A binder to this site on the PIN domain-containing protein from Streptosporangiales has to deal with two kinds of chemistry at close quarters. The surface is largely helical, and its small and hydrophobic side chains, which favor burial, lie among arginines, whose charges need water or a polar partner.

Target sequence: MITGHVFDSTALLDLATGKTIYVRARLRASIAQHATIVIPATALARAWQLVPDHGRAVLERLPGMQVVHVDDLDDVIAQQTGLLVTTIPNLGMDAAQAAWSARWRRWPLITAEPDVYKSVPGVRVEQIP

Starting minibinder, 77 residues: SLLAQLRRAIRRRRARILAATAFDDGDDTFYIFLIEATARSARRLVRDVRRLPVKQAYALPMIRPGHWWLAVSAPRQ

The two are predicted to dock like this:
């Protein structure tokens, strides 16, 4: 059975900076279990916006990893993420794509900010402690 | 050794070790155990491990119920 997790921008930043070892441990578990890590393109963009210099190497390597799949923002996904934002005000576009990516796959969304997703139906959150 | 202390802590909480590895990562050594344990035992195990000379410790749930990825970092020797 193909299984996986979705990383939002906060998970990417945790991985890139080493704030905790939680996300790194999740990535290593995914490699060991041949599970997929999905990174929404807008979450990746937000992570690049905020990452300090010492974390850039990690963000550069992530898309090339075998277990990593970057969800593009094509016109279909842009429509779905945009519509989600209209129903949940204050949800950022990056969080909306992450929620959509996690919801349609029925995969956990790894985040440091679980409260962002409390009003999004159908999203299972795994909080970074 | 810290590895021996980690193994003893896992056994004390009646958690079964299914796989173990360790590697260096920068200034730290990273210890990983795949364990079989109840959620309660896993939470208690993390508390026990955090009393050892470690920097961080987490138990990550695996998809298979009762399985955890215990991840620990500690200063490299």
């Amino acid at each position: 059975m193909i299984t996986g997790h979705v990383f939002d921008s906060t998970a990417l930043l945790d991985l890139a900076t080493g704030k905790t070892i939680y996300v790194r441990a999740r990535l290593r578990a995914s490699i060991a279990q041949h599970a997929t890590i999905v990174i929404p393109a807008t979450a990746l963009a937000r992570a690049w916006q905020l990452v300090p210099d010492h974390g850039r190497a990690v963000l550069e390597r992530l898309p090339g990893m075998q277990v990593v799949h970057v969800d593009d923002l094509d016109d279909v996904i842009a429509q779905q993420t945009g519509l989600l934002v209209t129903t949940i005000p204050n949800l950022g576009m990056d969080a909306a794509q992450a929620a959509w990516s996690a919801r349609w796959r029925r995969w956990p969304l790894i985040t440091a900010e679980p409260d962002v997703y409390k009003s999004v139906p159908g999203v299972r959150v795994e909080q970074i402690p | 050794s810290l590895l021996a202390q980690l193994r003893r802590a896992i056994r004390r909480r009646r958690a079964r070790i299914l796989a173990a590895t360790a590697f260096d990562d920068g200034d730290d050594t990273f210890y990983i155990f795949l364990i079989e344990a109840t959620a309660r035992s896993a939470r208690r195990l993390v508390r026990d491990v955090r009393r050892l000379p470690v920097k961080q410790a987490y138990a990550l749930p695996m998809i298979r119920p009762g399985h955890w990825w215990l991840a620990v970092s500690a200063p490299r020797q």

All structures described here, and every gain, loss or neutral effect, were computational estimates and were not measured.

In the starting model, the binder met the target with four strands and a loop. Strands 1 and 2 lay against the target's Arg24 and Arg28, strand 3 ran past Thr20, Ile21, Tyr22 and Arg26, and the loop and strand 4 reached Ala29. Each candidate was made from the current lead, meaning the best design up to that point, and compared with it.

The first candidate, F23Y with W69F, looked like a large improvement in predicted binding. On binder strand 1, Tyr23 rested against the target's Arg28, as phenylalanine had. On strand 4, Trp69 had covered the target's Ala29 and Ala32, whereas the smaller Phe69 lay against Arg28 and Ala29. The smaller ring may have sat better on the helix, although this comparison could not divide the credit. Both swaps were carried forward.

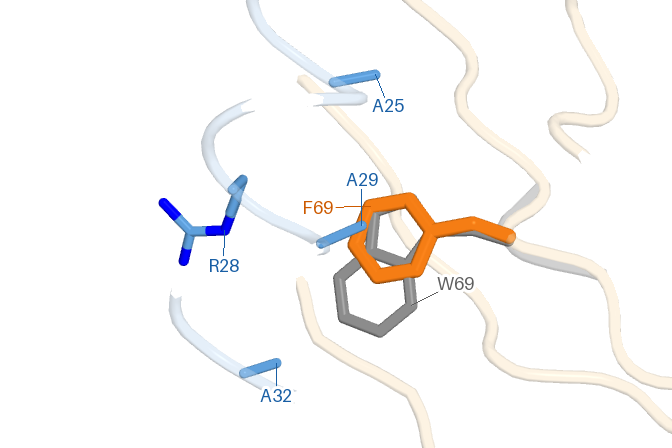
W69F beside target Ala25, Arg28, Ala29 and Ala32, with the old side chain in gray, the new one in orange and target residues in blue. These views use one predicted model apiece and draw its polar contacts as dashes; some don't hold up in repeat predictions, and the text doesn't count them.

For the I32D variant, binding was expected to be much stronger than the current lead's. Ile32, on binder strand 2, had only grazed the target's Arg28, while aspartate lay against it and formed a salt bridge, probably a better match for that charge. The binder's Tyr23 also gained hydrogen bonds to Arg24 and Arg28, and its Ile63 backbone bonded to target Gln33. Binder Phe30 and Pro61 lost contact with target Ile21 and Glu126, respectively. This candidate became the current lead.

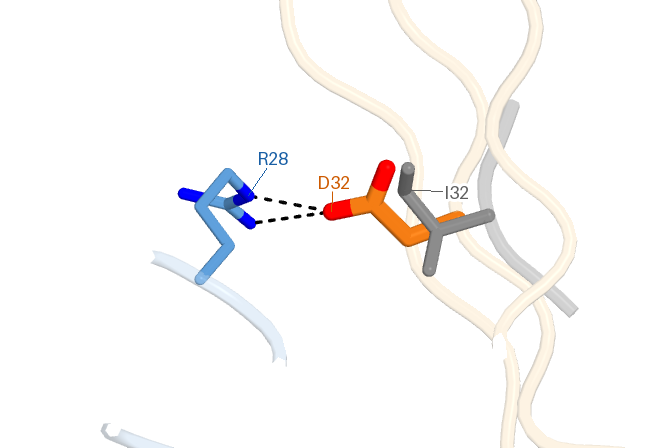
I32D beside target Arg28.

Introducing M62H brought a predicted decline in binding. In the binder's loop, Met62 had spanned the target's Ala29 and Gln33. Histidine hydrogen-bonded to Gln33 but left Ala29, and the neighboring Ile63 lost its backbone bond to Gln33. The new bond, together with a restored contact between binder Pro61 and target Glu126, apparently did not make up for the flexible, nonpolar methionine, which was retained.

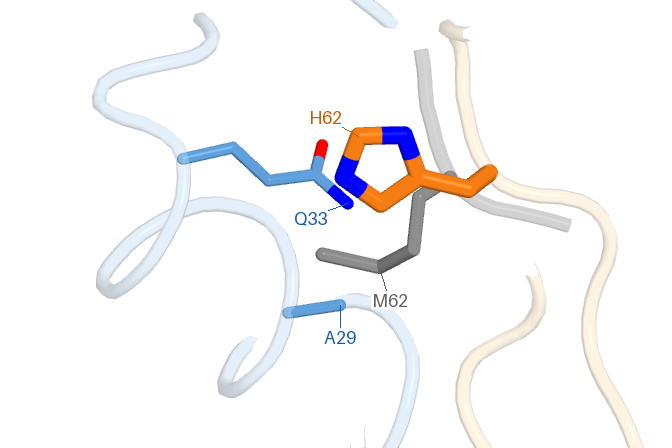
M62H beside target Ala29 and Gln33.

The result for the reversal F69W was that modelled binding deteriorated sharply. In the current lead, the binder's Phe69 fitted against target Ala25, Arg28 and Ala29, but with tryptophan the binder could not be placed reliably. Because this swap stood alone, it showed that phenylalanine mattered in this background, perhaps because an indole was too bulky for so close an approach to the helix. Phe69 stayed.

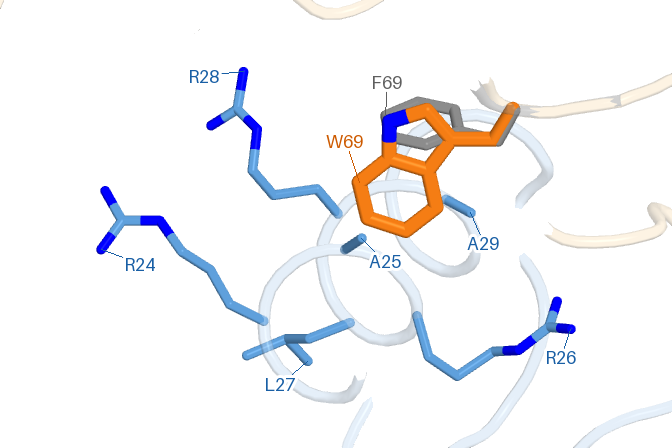
F69W, laid onto the earlier design's pose, with target Arg24, Ala25, Arg26, Leu27, Arg28 and Ala29.

Carrying Y23R and D32R, the binder was predicted to bind the target far less readily. Its Arg23 kept no stable contact where tyrosine had bonded to the target's Arg24 and Arg28, and its Arg32 replaced the salt bridge with a positive charge close to both. Repulsion and lost polar bonds were the likely causes, and renewed contact between binder Phe30 and target Ile21 did not offset them. Neither swap was kept.

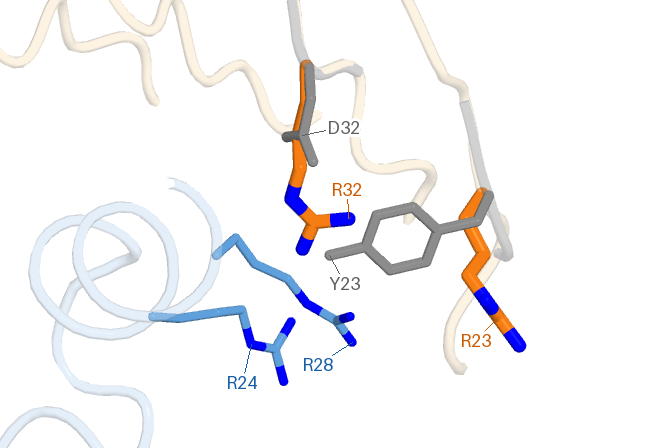
D32R and Y23R beside target Arg24 and Arg28.

The computed affinity of the Q56N variant, set against the current lead, came out far behind. Gln56, on binder strand 3, had touched the target's Thr20 and Ile21 and hydrogen-bonded to the Ile21 backbone. Asparagine, which carries the same amide on a chain one methylene shorter, retained only the packing against Ile21. Reduced reach could account for the lost contacts, though not necessarily for the size of the penalty. Gln56 was retained.

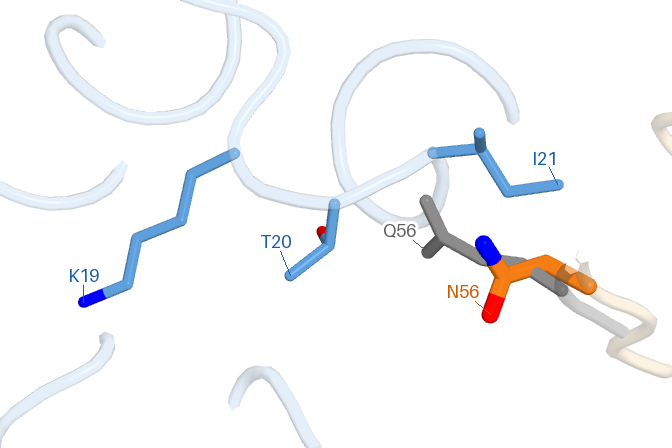
Q56N beside target Lys19, Thr20 and Ile21.

The candidate combining F30Q and Y58Q looked like a long step backward in predicted binding. Phe30, on binder strand 2, had leaned on the target's Arg24, and Tyr58, on strand 3, had contacted target Ile21, Tyr22 and Pro129. With both rings replaced by flexible amides, no dependable binding arrangement emerged. Loss of aromatic packing was a plausible cause, but it could not be assigned to either position, and the pair was dropped.

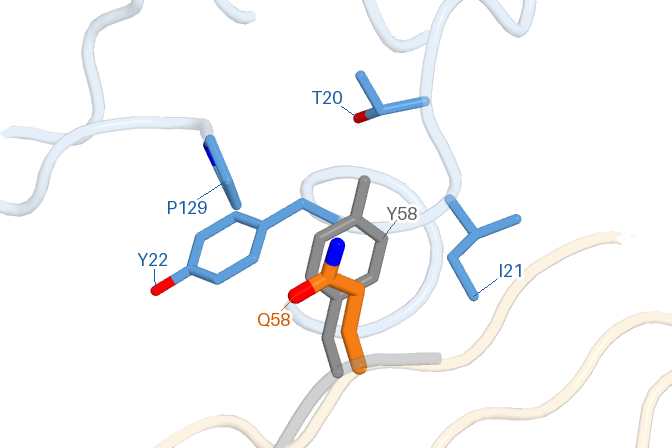
Y58Q beside target Thr20, Ile21, Tyr22 and Pro129.

For the D25E variant, binding was expected to be on par with the current lead's. Both acids, at this position on binder strand 1, formed a salt bridge with the target's Arg24. The flexible arginine could presumably accommodate the extra methylene of glutamate. With nothing gained, Asp25 stayed.

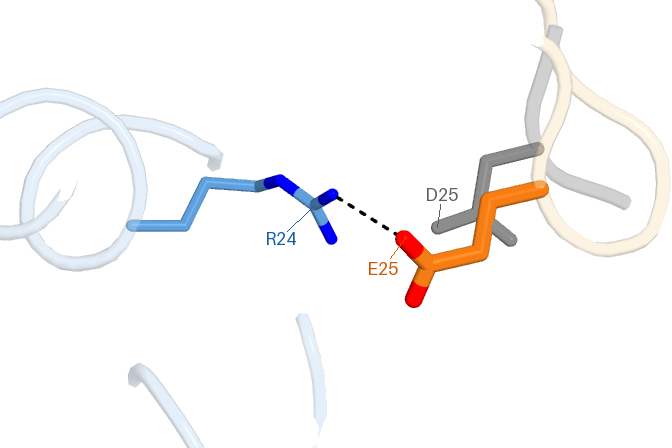
D25E beside target Arg24.

Introducing F30Q with A71K produced a steep decline in modelled binding. Ala71, on binder strand 4, had sat at the edge of contact with the target's Ile21 and Ala25, and the variant had no trustworthy placement. A long, charged lysine may have been hard to accommodate over that nonpolar patch. However, binder Phe30 had been replaced in both this and the earlier F30Q pair, so the loss of its ring against target Arg24 could also have been responsible. Both swaps were set aside.

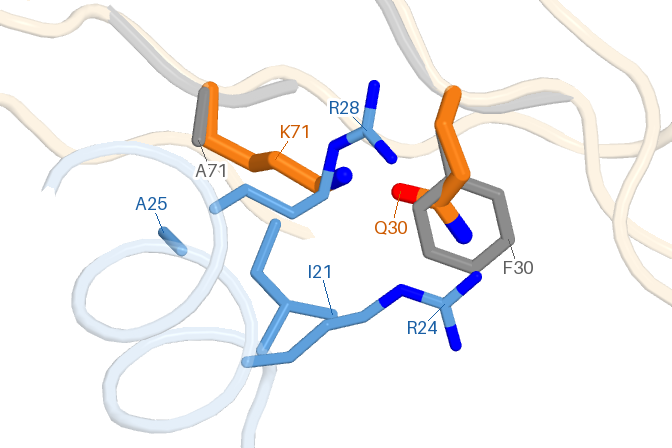
A71K and F30Q, laid onto the earlier design's pose, with target Ile21, Arg24, Ala25 and Arg28.

For Y23E with Q56V, the finding was that predicted binding deteriorated greatly. The complex could not be modelled with confidence, so only the former contacts offered clues. Glutamate at binder position 23 suited the charge of the target's Arg24 and Arg28 but lacked the ring that had lain against them. Valine at position 56 had no side-chain group to bond with the target's Ile21 backbone. Either change could have contributed, and neither was kept.

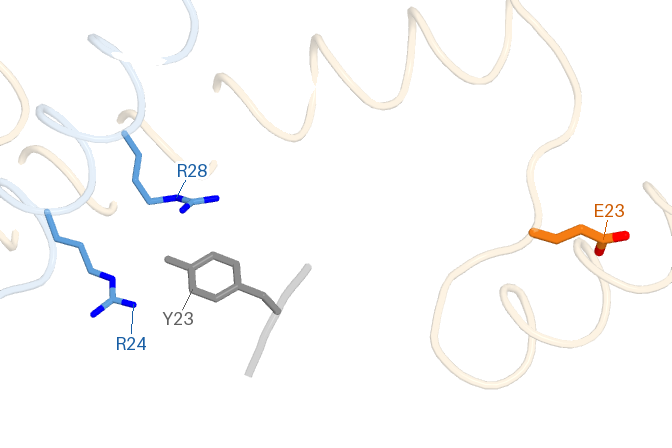
Y23E, laid onto the earlier design's pose, with target Arg24 and Arg28.

With Y23Q alone, the binder was expected to engage the target much less readily, and its position on the target became uncertain. Glutamine can form hydrogen bonds, but it did not stand in for the binder's Tyr23 against target Arg24 and Arg28. This suggested that tyrosine's value lay partly in its broad, rigid packing surface. Tyr23 was retained.

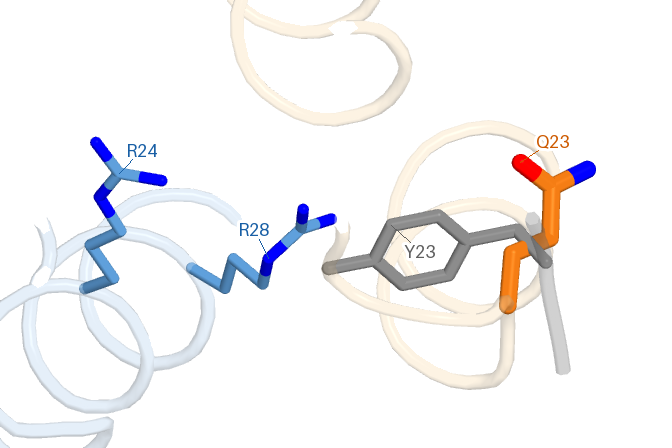
Y23Q beside target Arg24 and Arg28.

The predicted affinity of the candidate bearing F30Y and L60D fell far behind the current lead's. Leu60, on binder strand 3, had nestled among the target's Tyr22, Ala25 and Arg26, and the variant gave no reliable model of the complex. Burying a carboxylate in place of leucine could be costly even near an arginine. An effect of the hydroxyl added at binder position 30, beside target Arg24, could not be excluded. The current lead was unchanged.

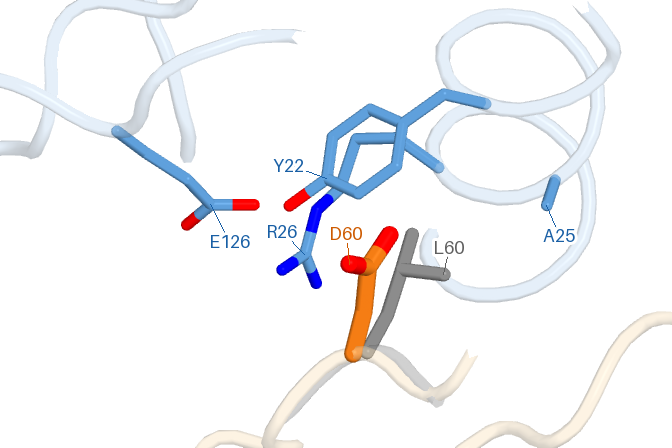
L60D, laid onto the earlier design's pose, with target Tyr22, Ala25, Arg26 and Glu126.

The Q56D candidate looked essentially neutral for predicted binding. The binder's Asp56 still touched target Ile21 but gave up Thr20 and the backbone hydrogen bond, while binder Ala71 settled against target Ala25. Asparagine had lost the same contacts and fared far worse, so neither shorter reach nor the missing bond sufficed to explain that penalty. The contacts left the difference largely unexplained. Gln56 stayed.

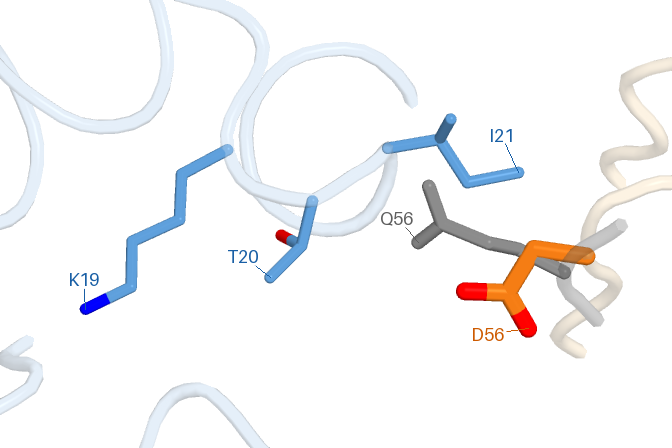
Q56D beside target Lys19, Thr20 and Ile21.

For the Q56Y variant, binding was expected to be much weaker than the current lead's. The binder's Tyr56 still lay against target Thr20 and Ile21, but it hydrogen-bonded to the backbone of Lys19 instead of Ile21. The bulky ring may have fitted poorly, although the contacts themselves showed no clear reason for so large a loss. The swap was discarded.

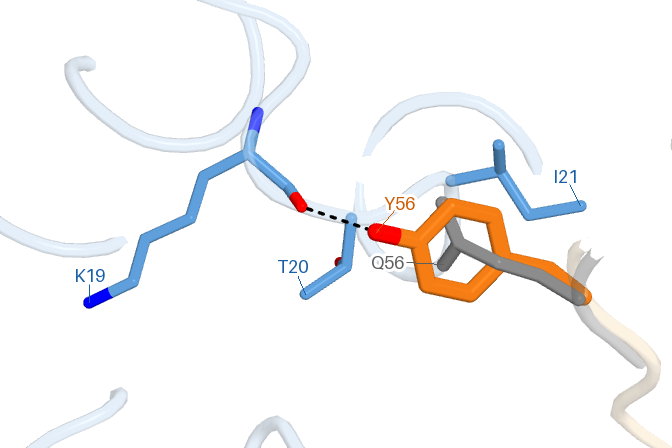
Q56Y beside target Lys19, Thr20 and Ile21.

Introducing V72L gave no appreciable shift in computed binding. On binder strand 4, valine and leucine alike only brushed the target's Ile21, so the added bulk probably had little to act on. Binder Asp25 gained some packing against target Arg24 without evident benefit, and Val72 was kept.

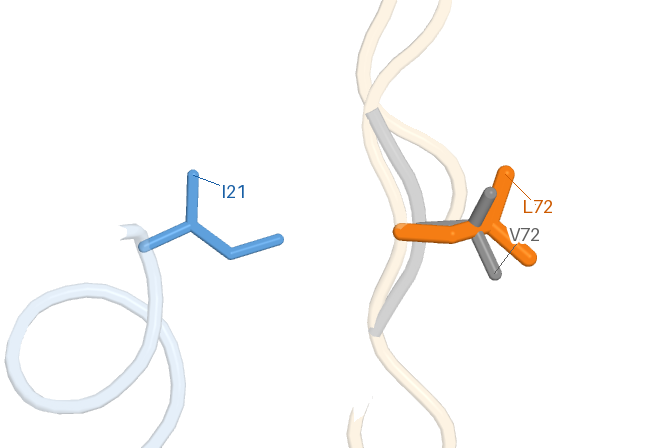
V72L beside target Ile21.

The outcome for P61R was that predicted binding improved. At this position on binder strand 3, proline and arginine both hydrogen-bonded to the target's Arg26 through their backbone, so the contacts did not explain the gain. Relief of proline's constraint on the strand, or longer-range attraction to the target's Glu126, was possible, but no salt bridge appeared. This candidate became the current lead.

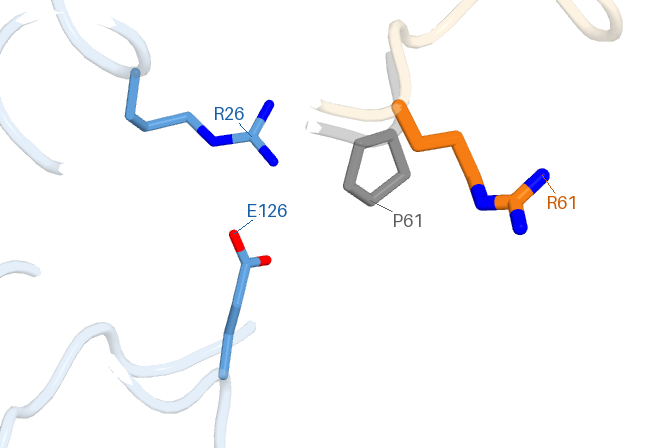
P61R beside target Arg26 and Glu126.

Carrying Y23V and I63K, the binder was predicted to bind about as before. Its Val23 had no lasting contact with the target's arginines, and its Asp25 lost the salt bridge to Arg24. In the loop, Lys63 gave up isoleucine's contact with target Thr3, kept the packing and backbone bond to Gln33, and added a bond to the Gln33 backbone. A gain in the loop may have balanced a loss on strand 1, but neither swap was tested alone, and neither was adopted.

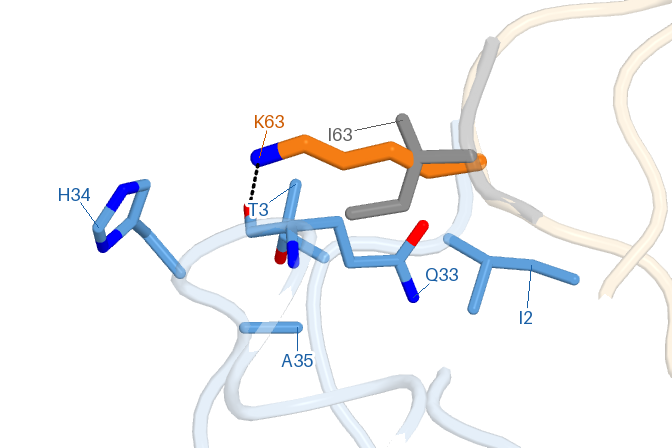
I63K beside target Ile2, Thr3, Gln33, His34 and Ala35.

The modelled affinity of the candidate with T21W and M62I came out far below the current lead's. On binder strand 1, Thr21 had scarcely reached the target's Arg28, and tryptophan only skimmed Ala32. Binder Ile62 held on to target Gln33 but lost Ala29, and Tyr23 lost its hydrogen bond to target Arg24. The departure from Ala29 echoed M62H, though the large tryptophan might have shared the blame. Both swaps were dropped.

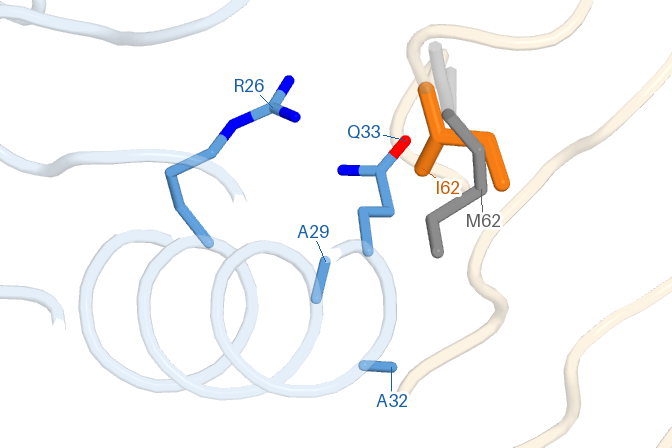
M62I beside target Arg26, Ala29, Ala32 and Gln33.

The R61V candidate looked like an even trade in predicted binding. The binder's Val61 preserved the backbone hydrogen bond to target Arg26, and Asp25 gained packing against target Arg24. That an uncharged residue did about as well as arginine argued against charge as the source of the earlier gain, and pointed instead to the removal of proline from the strand. Arg61 remained.

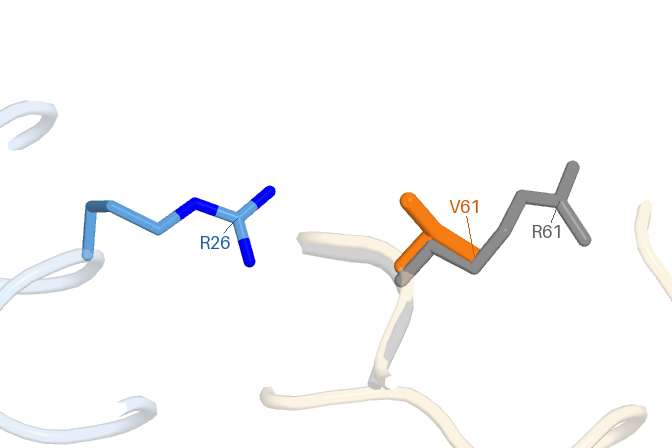
R61V beside target Arg26.

The best design overall was the P61R candidate, which also carried F23Y, I32D and W69F. It was predicted to bind far better than the starting design, and its interface was modelled with confidence.

Final sequence: SLLAQLRRAIRRRRARILAATAYDDGDDTFYDFLIEATARSARRLVRDVRRLPVKQAYALRMIRPGHWFLAVSAPRQ

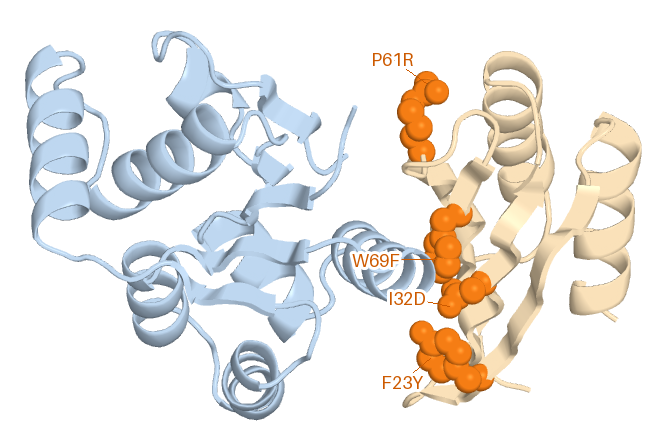
The whole final complex, with the target in pale blue, the binder in pale orange and the side chains that differ from the start as orange spheres.

Taken together, the predictions favored a binder that met the target's Arg24 and Arg28 with acids and aromatic rings. This meant aspartate at binder position 32, either acid at 25, and a tyrosine at 23 that could both pack and hydrogen-bond, although valine was tolerated there alongside I63K. Over the target's Ala25 and Ala29, they favored nonpolar side chains of suitable shape, with phenylalanine at binder position 69 and methionine at 62. The binder's Phe30, Tyr58 and Leu60 supplied further packing and appeared worth preserving, though they were changed only in pairs.

Binder positions 61 and 63 bonded to the target through their backbone, and at 61 arginine or valine was preferred to proline. Position 56 accepted glutamine or aspartate, but fared poorly with asparagine or tyrosine. The predictions also disfavored placing arginines at 23 and 32 together, opposite the target's own, as well as glutamine at 23, histidine at 62, tryptophan at 69, and paired swaps that put polar or charged groups into the nonpolar packing surface.